# Mutating a minibinder against RecX

The target is the regulatory protein RecX from Barnesiella.

Target sequence: MAKILTPPEALHRAAALCSSAEHCLADIREKLARWGVTEADSRTIIERLVQERFIDEQRYATAFVKDKFRFSGWGRIKMRYALQQKHIGNGDIEGALATLDEEQYAQRLLELMQAKARTIADDNPETRRAKLFRFATSRGFESNLIFNVLKQIEP

Starting binder: MSEKEKLEKELEEIEKKLEFLEKLYDINADLQYAFYKLMRKNGISEKTIKKFSKVFDKIAKILMEEVMELSKRKREVERKLKELEKQ

Here is the predicted structure of the unmutated complex.
């Protein structure tokens, strides 16, 4: 049987989660619902967590962007979409994306495409360029940047 | 039909939809590259090329939205199936 938490127990557990890692409002709402907390009590708990800065969606979005950039190799298009799905406000999303250094962002794409190029067996230059473009697009990078980087790898 | 069997069928349907959407995503990328190559080769203005790039990026965004929604549901279904197997 799933354990139902009282509002004080739920607050304590949610605060502990937020202390160990950043969480957005949508994630915490989902957890409170799973713990059997009513919608009214959930609003009160969330207000408290925000007031005490256990939840900060700008801080969450910035951590998310940095993590996906460094460890998952995502481009901004994919990051933006993922944050939108978490109901993060557009101002916080664009603020988080703006923390990325443009030169480091382009360099990361170059590294990803160079690694991919080593795995493409086709010898036809146009087939190779098309596959590299498809790959970079799948990682959520902007098409203009992909074209610029592609010229460096497969002129 | 048992809850497990219902969840297994839903998972199969989600996986089929994801495979289909990935093919559309690839087609969109291939078409974008073909348009770009031909437009630049034939001296089409950079302004026009950028307009087309925005259209293709928007199509990719729409497809990615659907992929992400299905992937979220897939993880939920997988979690429920895992819980049923722990009984």
């Amino acid at each position: 049987m799933a354990k139902i938490l009282t509002p004080p127990e739920a607050l304590h557990r949610a605060a502990a989660l937020c202390s160990s890692a950043e969480h957005c409002l949508a994630d915490i709402r989902e957890k409170l619902a799973r713990w059997g907390v009513t919608e009214a009590d959930s609003r009160t708990i969330i207000e408290r967590l925000v007031q005490e800065r256990f939840i900060d969606e700008q801080r969450y979005a910035t951590a998310f962007v940095k993590d996906k950039f460094r460890f998952s190799g995502w481009g901004r298009i994919k990051m933006r979409y993922a944050l939108q799905q978490k109901h993060i406000g557009n101002g916080d999303i664009e603020g988080a994306l703006a923390t990325l250094d443009e030169e480091q962002y382009a360099q990361r794409l170059l590294e990803l495409m160079q690694a991919k190029a080593r795995t493409i067996a086709d010898d036809n230059p146009e087939t190779r360029r098309a596959k590299l473009f498809r790959f970079a697009t799948s990682r959520g990078f902007e098409s203009n940047l992909i074209f610029n980087v592609l010229k460096q790898i497969e002129p | 039909m048992s809850e497990k069997e219902k969840l297994e069928k839903e998972l199969e349907e989600i996986e089929k939809k994801l495979e289909f959407l990935e093919k559309l995503y690839d087609i969109n990328a291939d078409l974008q590259y073909a348009f770009y190559k031909l437009m630049r080769k034939n001296g089409i203005s950079e302004k026009t090329i950028k307009k087309f790039s925005k259209v293709f990026d928007k199509i990719a965004k729409i497809l990615m939205e659907e992929v992400m929604e299905l992937s979220k549901r897939k993880r939920e279904v997988e979690r429920k199936l895992k819980e049923l197997e722990k009984q």

All structures and effects described here come from a prediction model rather than from measurement, and real binding may differ.

## The faces of the two helices

The first mutant, A29T+D57N+M64F, has lower predicted affinity than the starting design, our initial baseline. There, binder A29 nestles against target F133, R134 and T137, D57 hydrogen-bonds to target S143, and M64 lies on target K78 and Y81. The model cannot place the mutant reliably, and any of the mutations could be responsible.

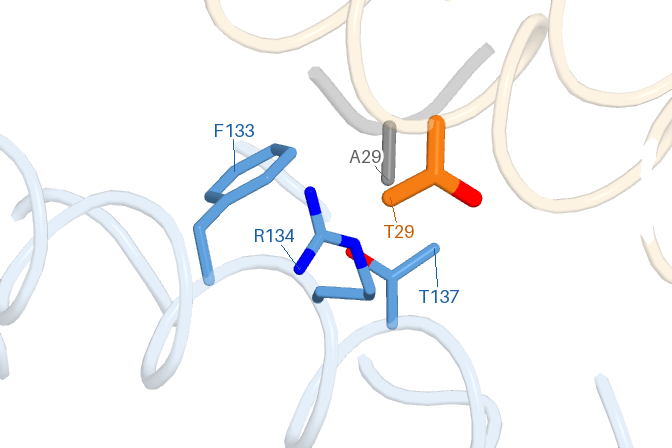
A29T beside target F133, R134 and T137, with the old side chain gray, the new one orange and target residues blue. Dashes in these pictures mark polar contacts in a single prediction; the discussion ignores those that don't recur across predictions.

A29R+Q32L+R40L is predicted to be neutral. The new arginine keeps the alanine's neighbors but brings positive charge near target R134. Leucine at 32 trades a hydrogen bond to target S143 for contact with F147, while staying on F133. Losing binder R40 removes a likely repulsion from target K151, which now pairs with binder E46. Gains and losses may cancel.

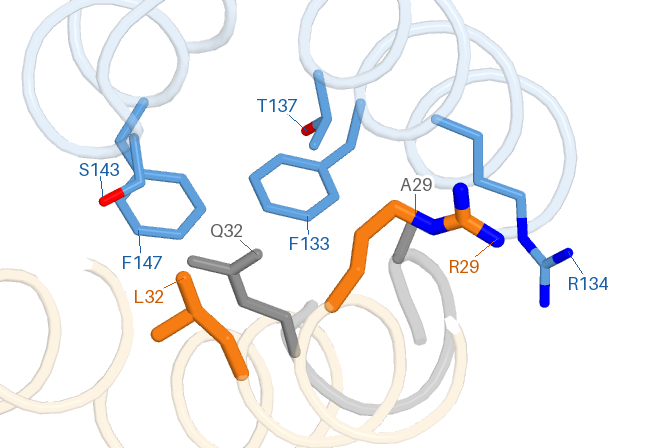
A29R and Q32L with target F133, R134, T137, S143 and F147.

With S53N+E65K+R75E, predicted affinity is much higher, and this becomes the baseline. The contacts do little to explain it. Binder position 53 still only grazes the target, 75 makes no lasting contact, and 65 stays against target Y81 while losing a backbone hydrogen bond. Binder M68 does gain contact with target A82, but no single mutation can be credited.

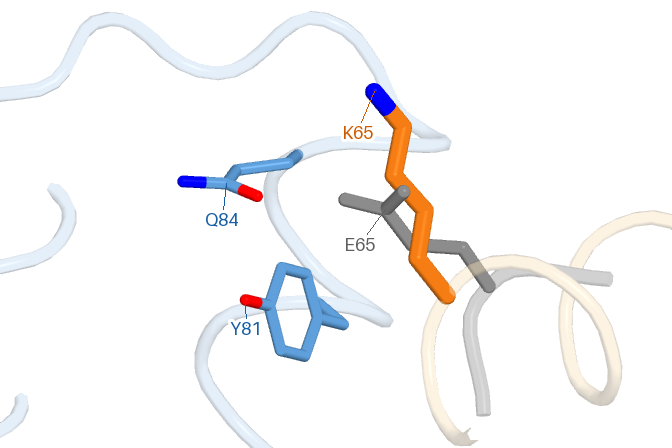
E65K with target Y81 and Q84.

## Around target F133 and E126

D26Y+Q32R+Y33D is expected to hurt badly. In the baseline, binder D26 forms a salt bridge with target R134, and Q32 rests on target F133. Binder Y33 lies across target R129, A130 and F133, hydrogen-bonding to E126 and R129. A short, charged aspartate could hardly cover that surface, though with no credible pose the blame cannot be divided.

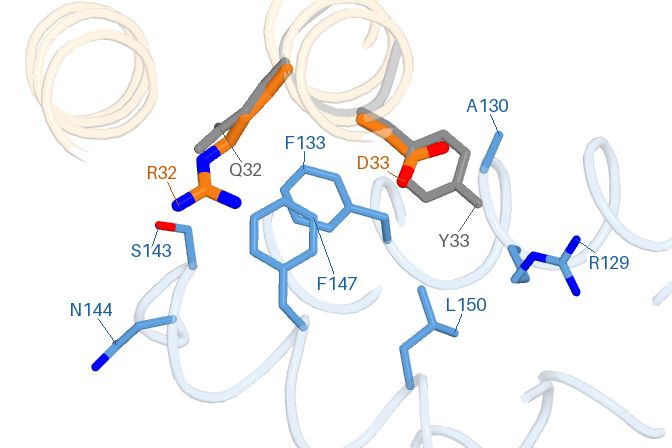
Y33D and Q32R laid onto the earlier design's pose, with target R129, A130, F133, S143, N144, F147 and L150.

K37E leaves predicted affinity essentially unchanged. It replaces a lysine touching target E126 with a like charge, but binder K41 now forms a salt bridge with E126, perhaps compensating.

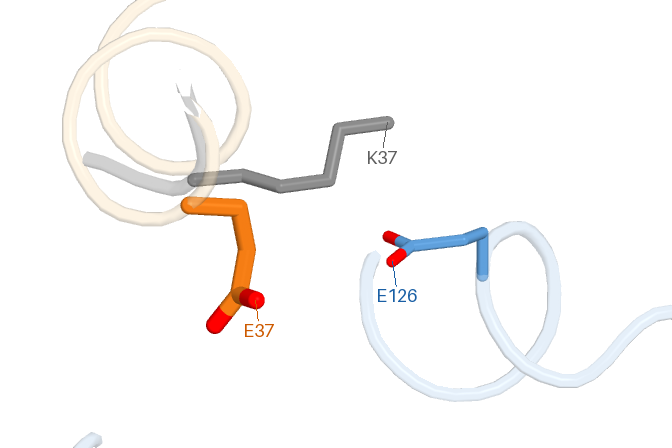
K37E beside target E126.

Y33R alone is predicted to be strongly deleterious, and the model finds no convincing complex. Arginine is long and can hydrogen-bond, but it lacks the aromatic ring and would bring positive charge toward target R129. I infer that the tyrosine's ring and hydroxyl make it an anchor.

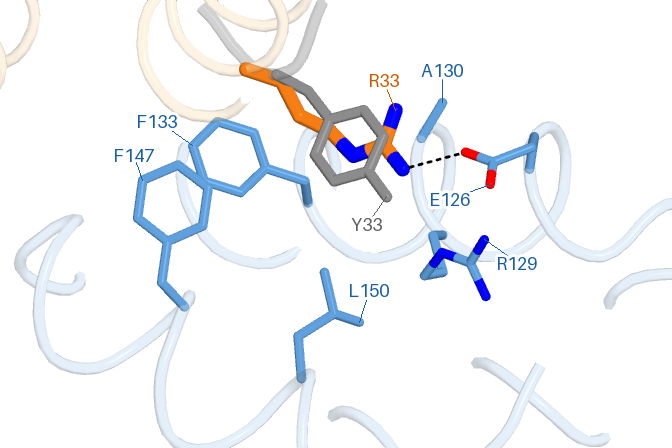
Y33R with target E126, R129, A130, F133, F147 and L150.

Q32H+K37V+K61E is expected neither to help nor to hurt. Histidine, like leucine earlier, touches target F133 and F147 and gives up the bond to S143. Valine hardly reaches target E126, and glutamate at 61 keeps target I77 but loses Y81. New contacts from binder Y33 and N53 to target F147, and from N53 to N144, may offset this. The baseline stays.

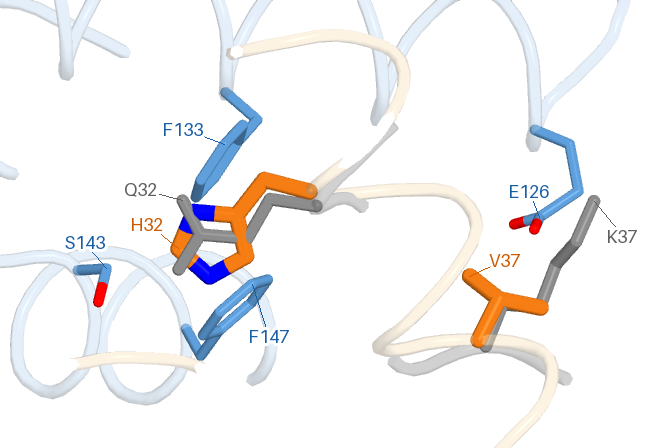
Q32H and K37V with target E126, F133, S143 and F147.

## Target R34, S143 and S138

R79Y is predicted to strengthen binding and is carried forward. The binder's arginine had no persistent partner, whereas tyrosine lies against target R34 and hydrogen-bonds to it. An aromatic ring is a good neighbor for a guanidinium group, and plausibly suits this spot better than another positive charge.

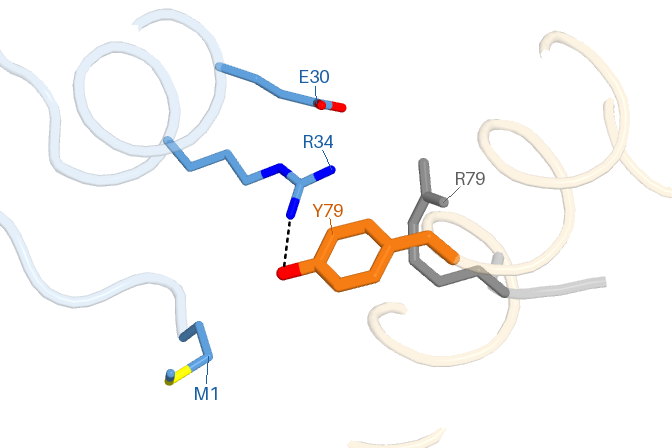
R79Y with target M1, E30 and R34.

Predicted affinity is much lower for D57T. The binder's aspartate accepts a hydrogen bond from target S143, while threonine makes no lasting contact. More distant contacts also go, including binder K61 with target I77. The carboxylate probably helps hold the second helix in position, a job for which threonine's shorter reach and branched shape seem unsuited.

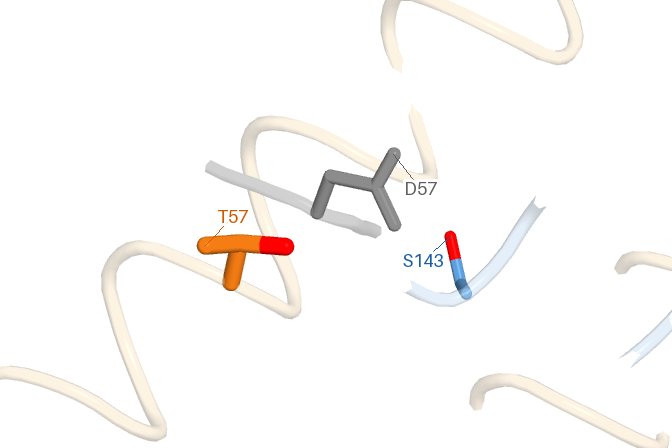
D57T beside target S143.

Y25R is expected to help, and it joins the baseline. The tyrosine touched target T137 and S138 and hydrogen-bonded to the T137 backbone; arginine keeps only S138. Binder M64 gains target I77, while binder Y79 loses its hydrogen bond to target R34. The binder may settle differently, but these contacts do not clearly account for the gain.

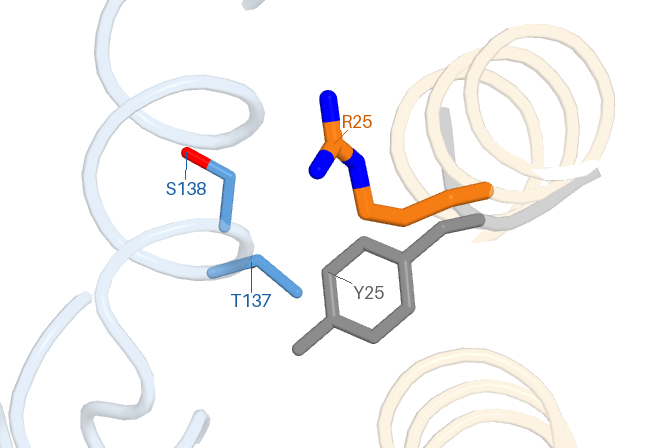
Y25R with target T137 and S138.

## The first helix and the end of the second

D26W+Y33P+Y36M is predicted to weaken binding greatly. The binder adopts a different pose, with tryptophan leaving the aspartate's partner, target R134, for the patch around I77, Y81 and S138. Positions 33 and 36 both lose the target, including Y36's contact with F147. Proline removes the anchoring ring and probably distorts the helix, though its effect is not isolated.

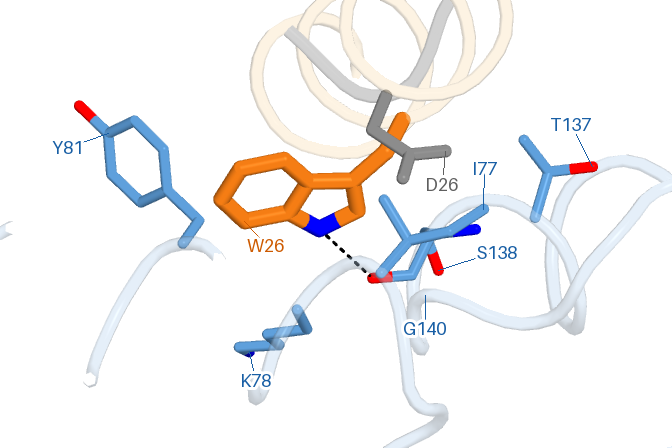
D26W with target I77, K78, Y81, T137, S138 and G140, the old binder laid onto the new pose.

A29R+Y33V+A60H is also expected to hurt severely. No dependable pose emerges. A29R was tolerated in an earlier combination, so suspicion falls on valine, which lacks tyrosine's reach and hydroxyl. Histidine at binder position 60, where alanine just brushed target T137, could contribute too.

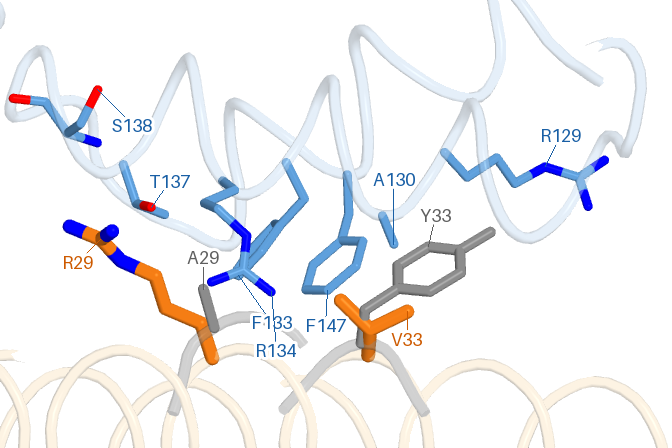
Y33V and A29R with target R129, A130, F133, R134, T137, S138 and F147.

K80E is predicted to be neutral and is not kept. Neither side chain engages the target consistently, which fits the indifference to charge.

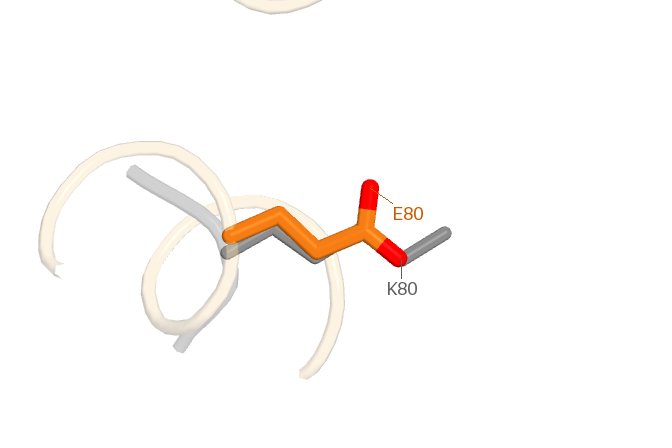
K80E, with no target residue close enough to be drawn.

For A29L+D30A+Y79R, predicted affinity is far lower. The mutant enlarges the side chain facing target F133, removes binder D30's salt bridge with target R134, and gives up the ring beside target R34. Each could matter, and the pose is too uncertain to separate them.

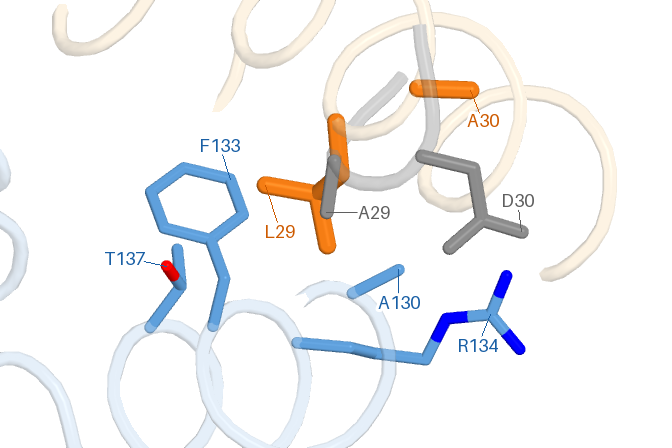
A29L and D30A with target A130, F133, R134 and T137.

## Around target I77 and Y81

K37R+K61S+M64V is predicted to be deleterious. Arginine preserves the salt bridge that binder K37 makes with target E126 in this baseline, so the shorter side chains are likelier causes. Serine loses target I77, and valine retains only Y81 where methionine also reached I77, K78 and G140.

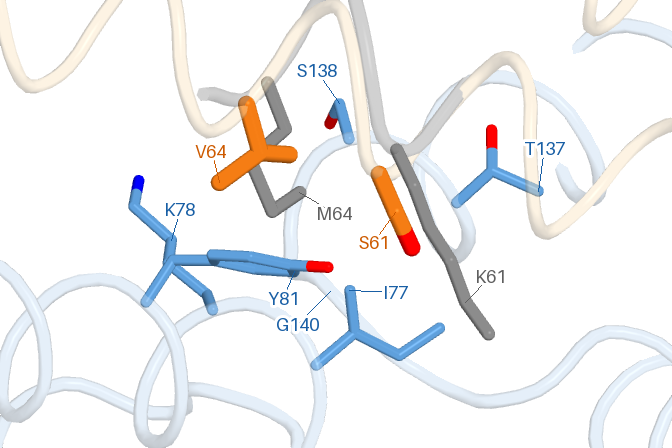
M64V and K61S with target I77, K78, Y81, T137, S138 and G140.

R25A+N53Y+K61Y is expected to weaken binding sharply. Tyrosine at 53 gains contact with target S143, N144 and F147, and tyrosine at 61 hydrogen-bonds to target Q84. However, position 61 loses target I77, alanine at 25 loses S138, and binder M68 loses target K78. New contacts evidently do not guarantee a better predicted fit.

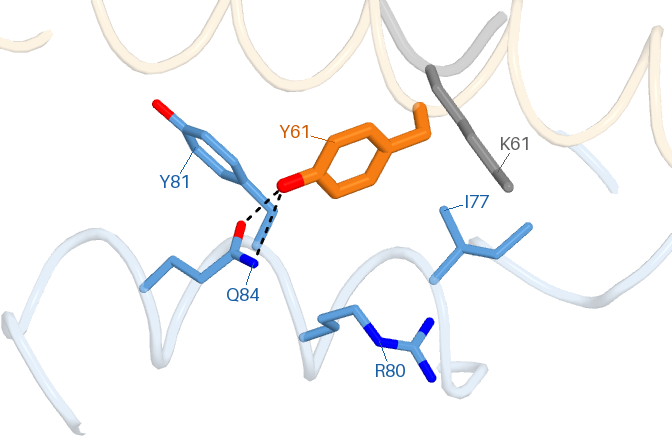
K61Y with target I77, R80, Y81 and Q84.

K61E on its own lowers predicted affinity, so the baseline stands. Lysine spans target I77 and Y81, whereas glutamate touches only I77. The longer aliphatic stem probably serves to bridge the two, which none of the replacements does. The earlier neutral mutant containing K61E had other mutations and a different baseline, which may have masked the cost.

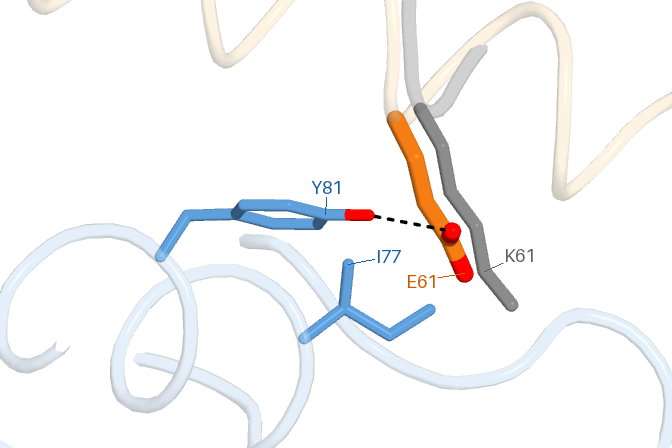
K61E with target I77 and Y81.

## What RecX wants from a binder

The best design carries Y25R+S53N+E65K+R75E+R79Y. Its interface is confidently modelled, and its predicted affinity is much higher than the starting design's.

Final binder: MSEKEKLEKELEEIEKKLEFLEKLRDINADLQYAFYKLMRKNGISEKTIKKFNKVFDKIAKILMKEVMELSKRKEEVEYKLKELEKQ

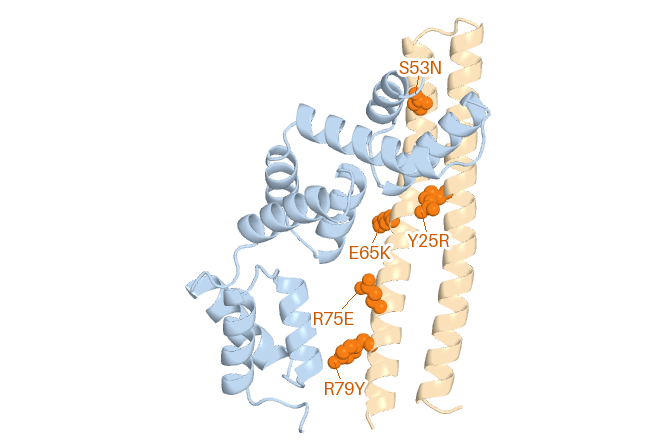
The final complex, with the target pale blue, the binder pale orange and side chains that differ from the start as orange spheres.

The predictions most clearly favor tyrosine at binder position 33, against target R129, A130 and F133, and aspartate at 57, bonded to target S143. They also favor lysine at 61 across target I77 and Y81, tyrosine at 79 beside target R34, and arginine over tyrosine at 25. N53, K65 and E75 are supported only as a set.

Binder D26 and D30 pair with target R134, Y36 covers target F147, and the long, flexible M64 and M68 lie over target K78 and Y81. These look worth keeping, though none was mutated alone. Binder positions 32, 37 and 80 appear more forgiving.

The predictions argue against replacing Y33 or D57, shortening the side chains over target I77 and Y81, or adding bulk merely to gain contacts.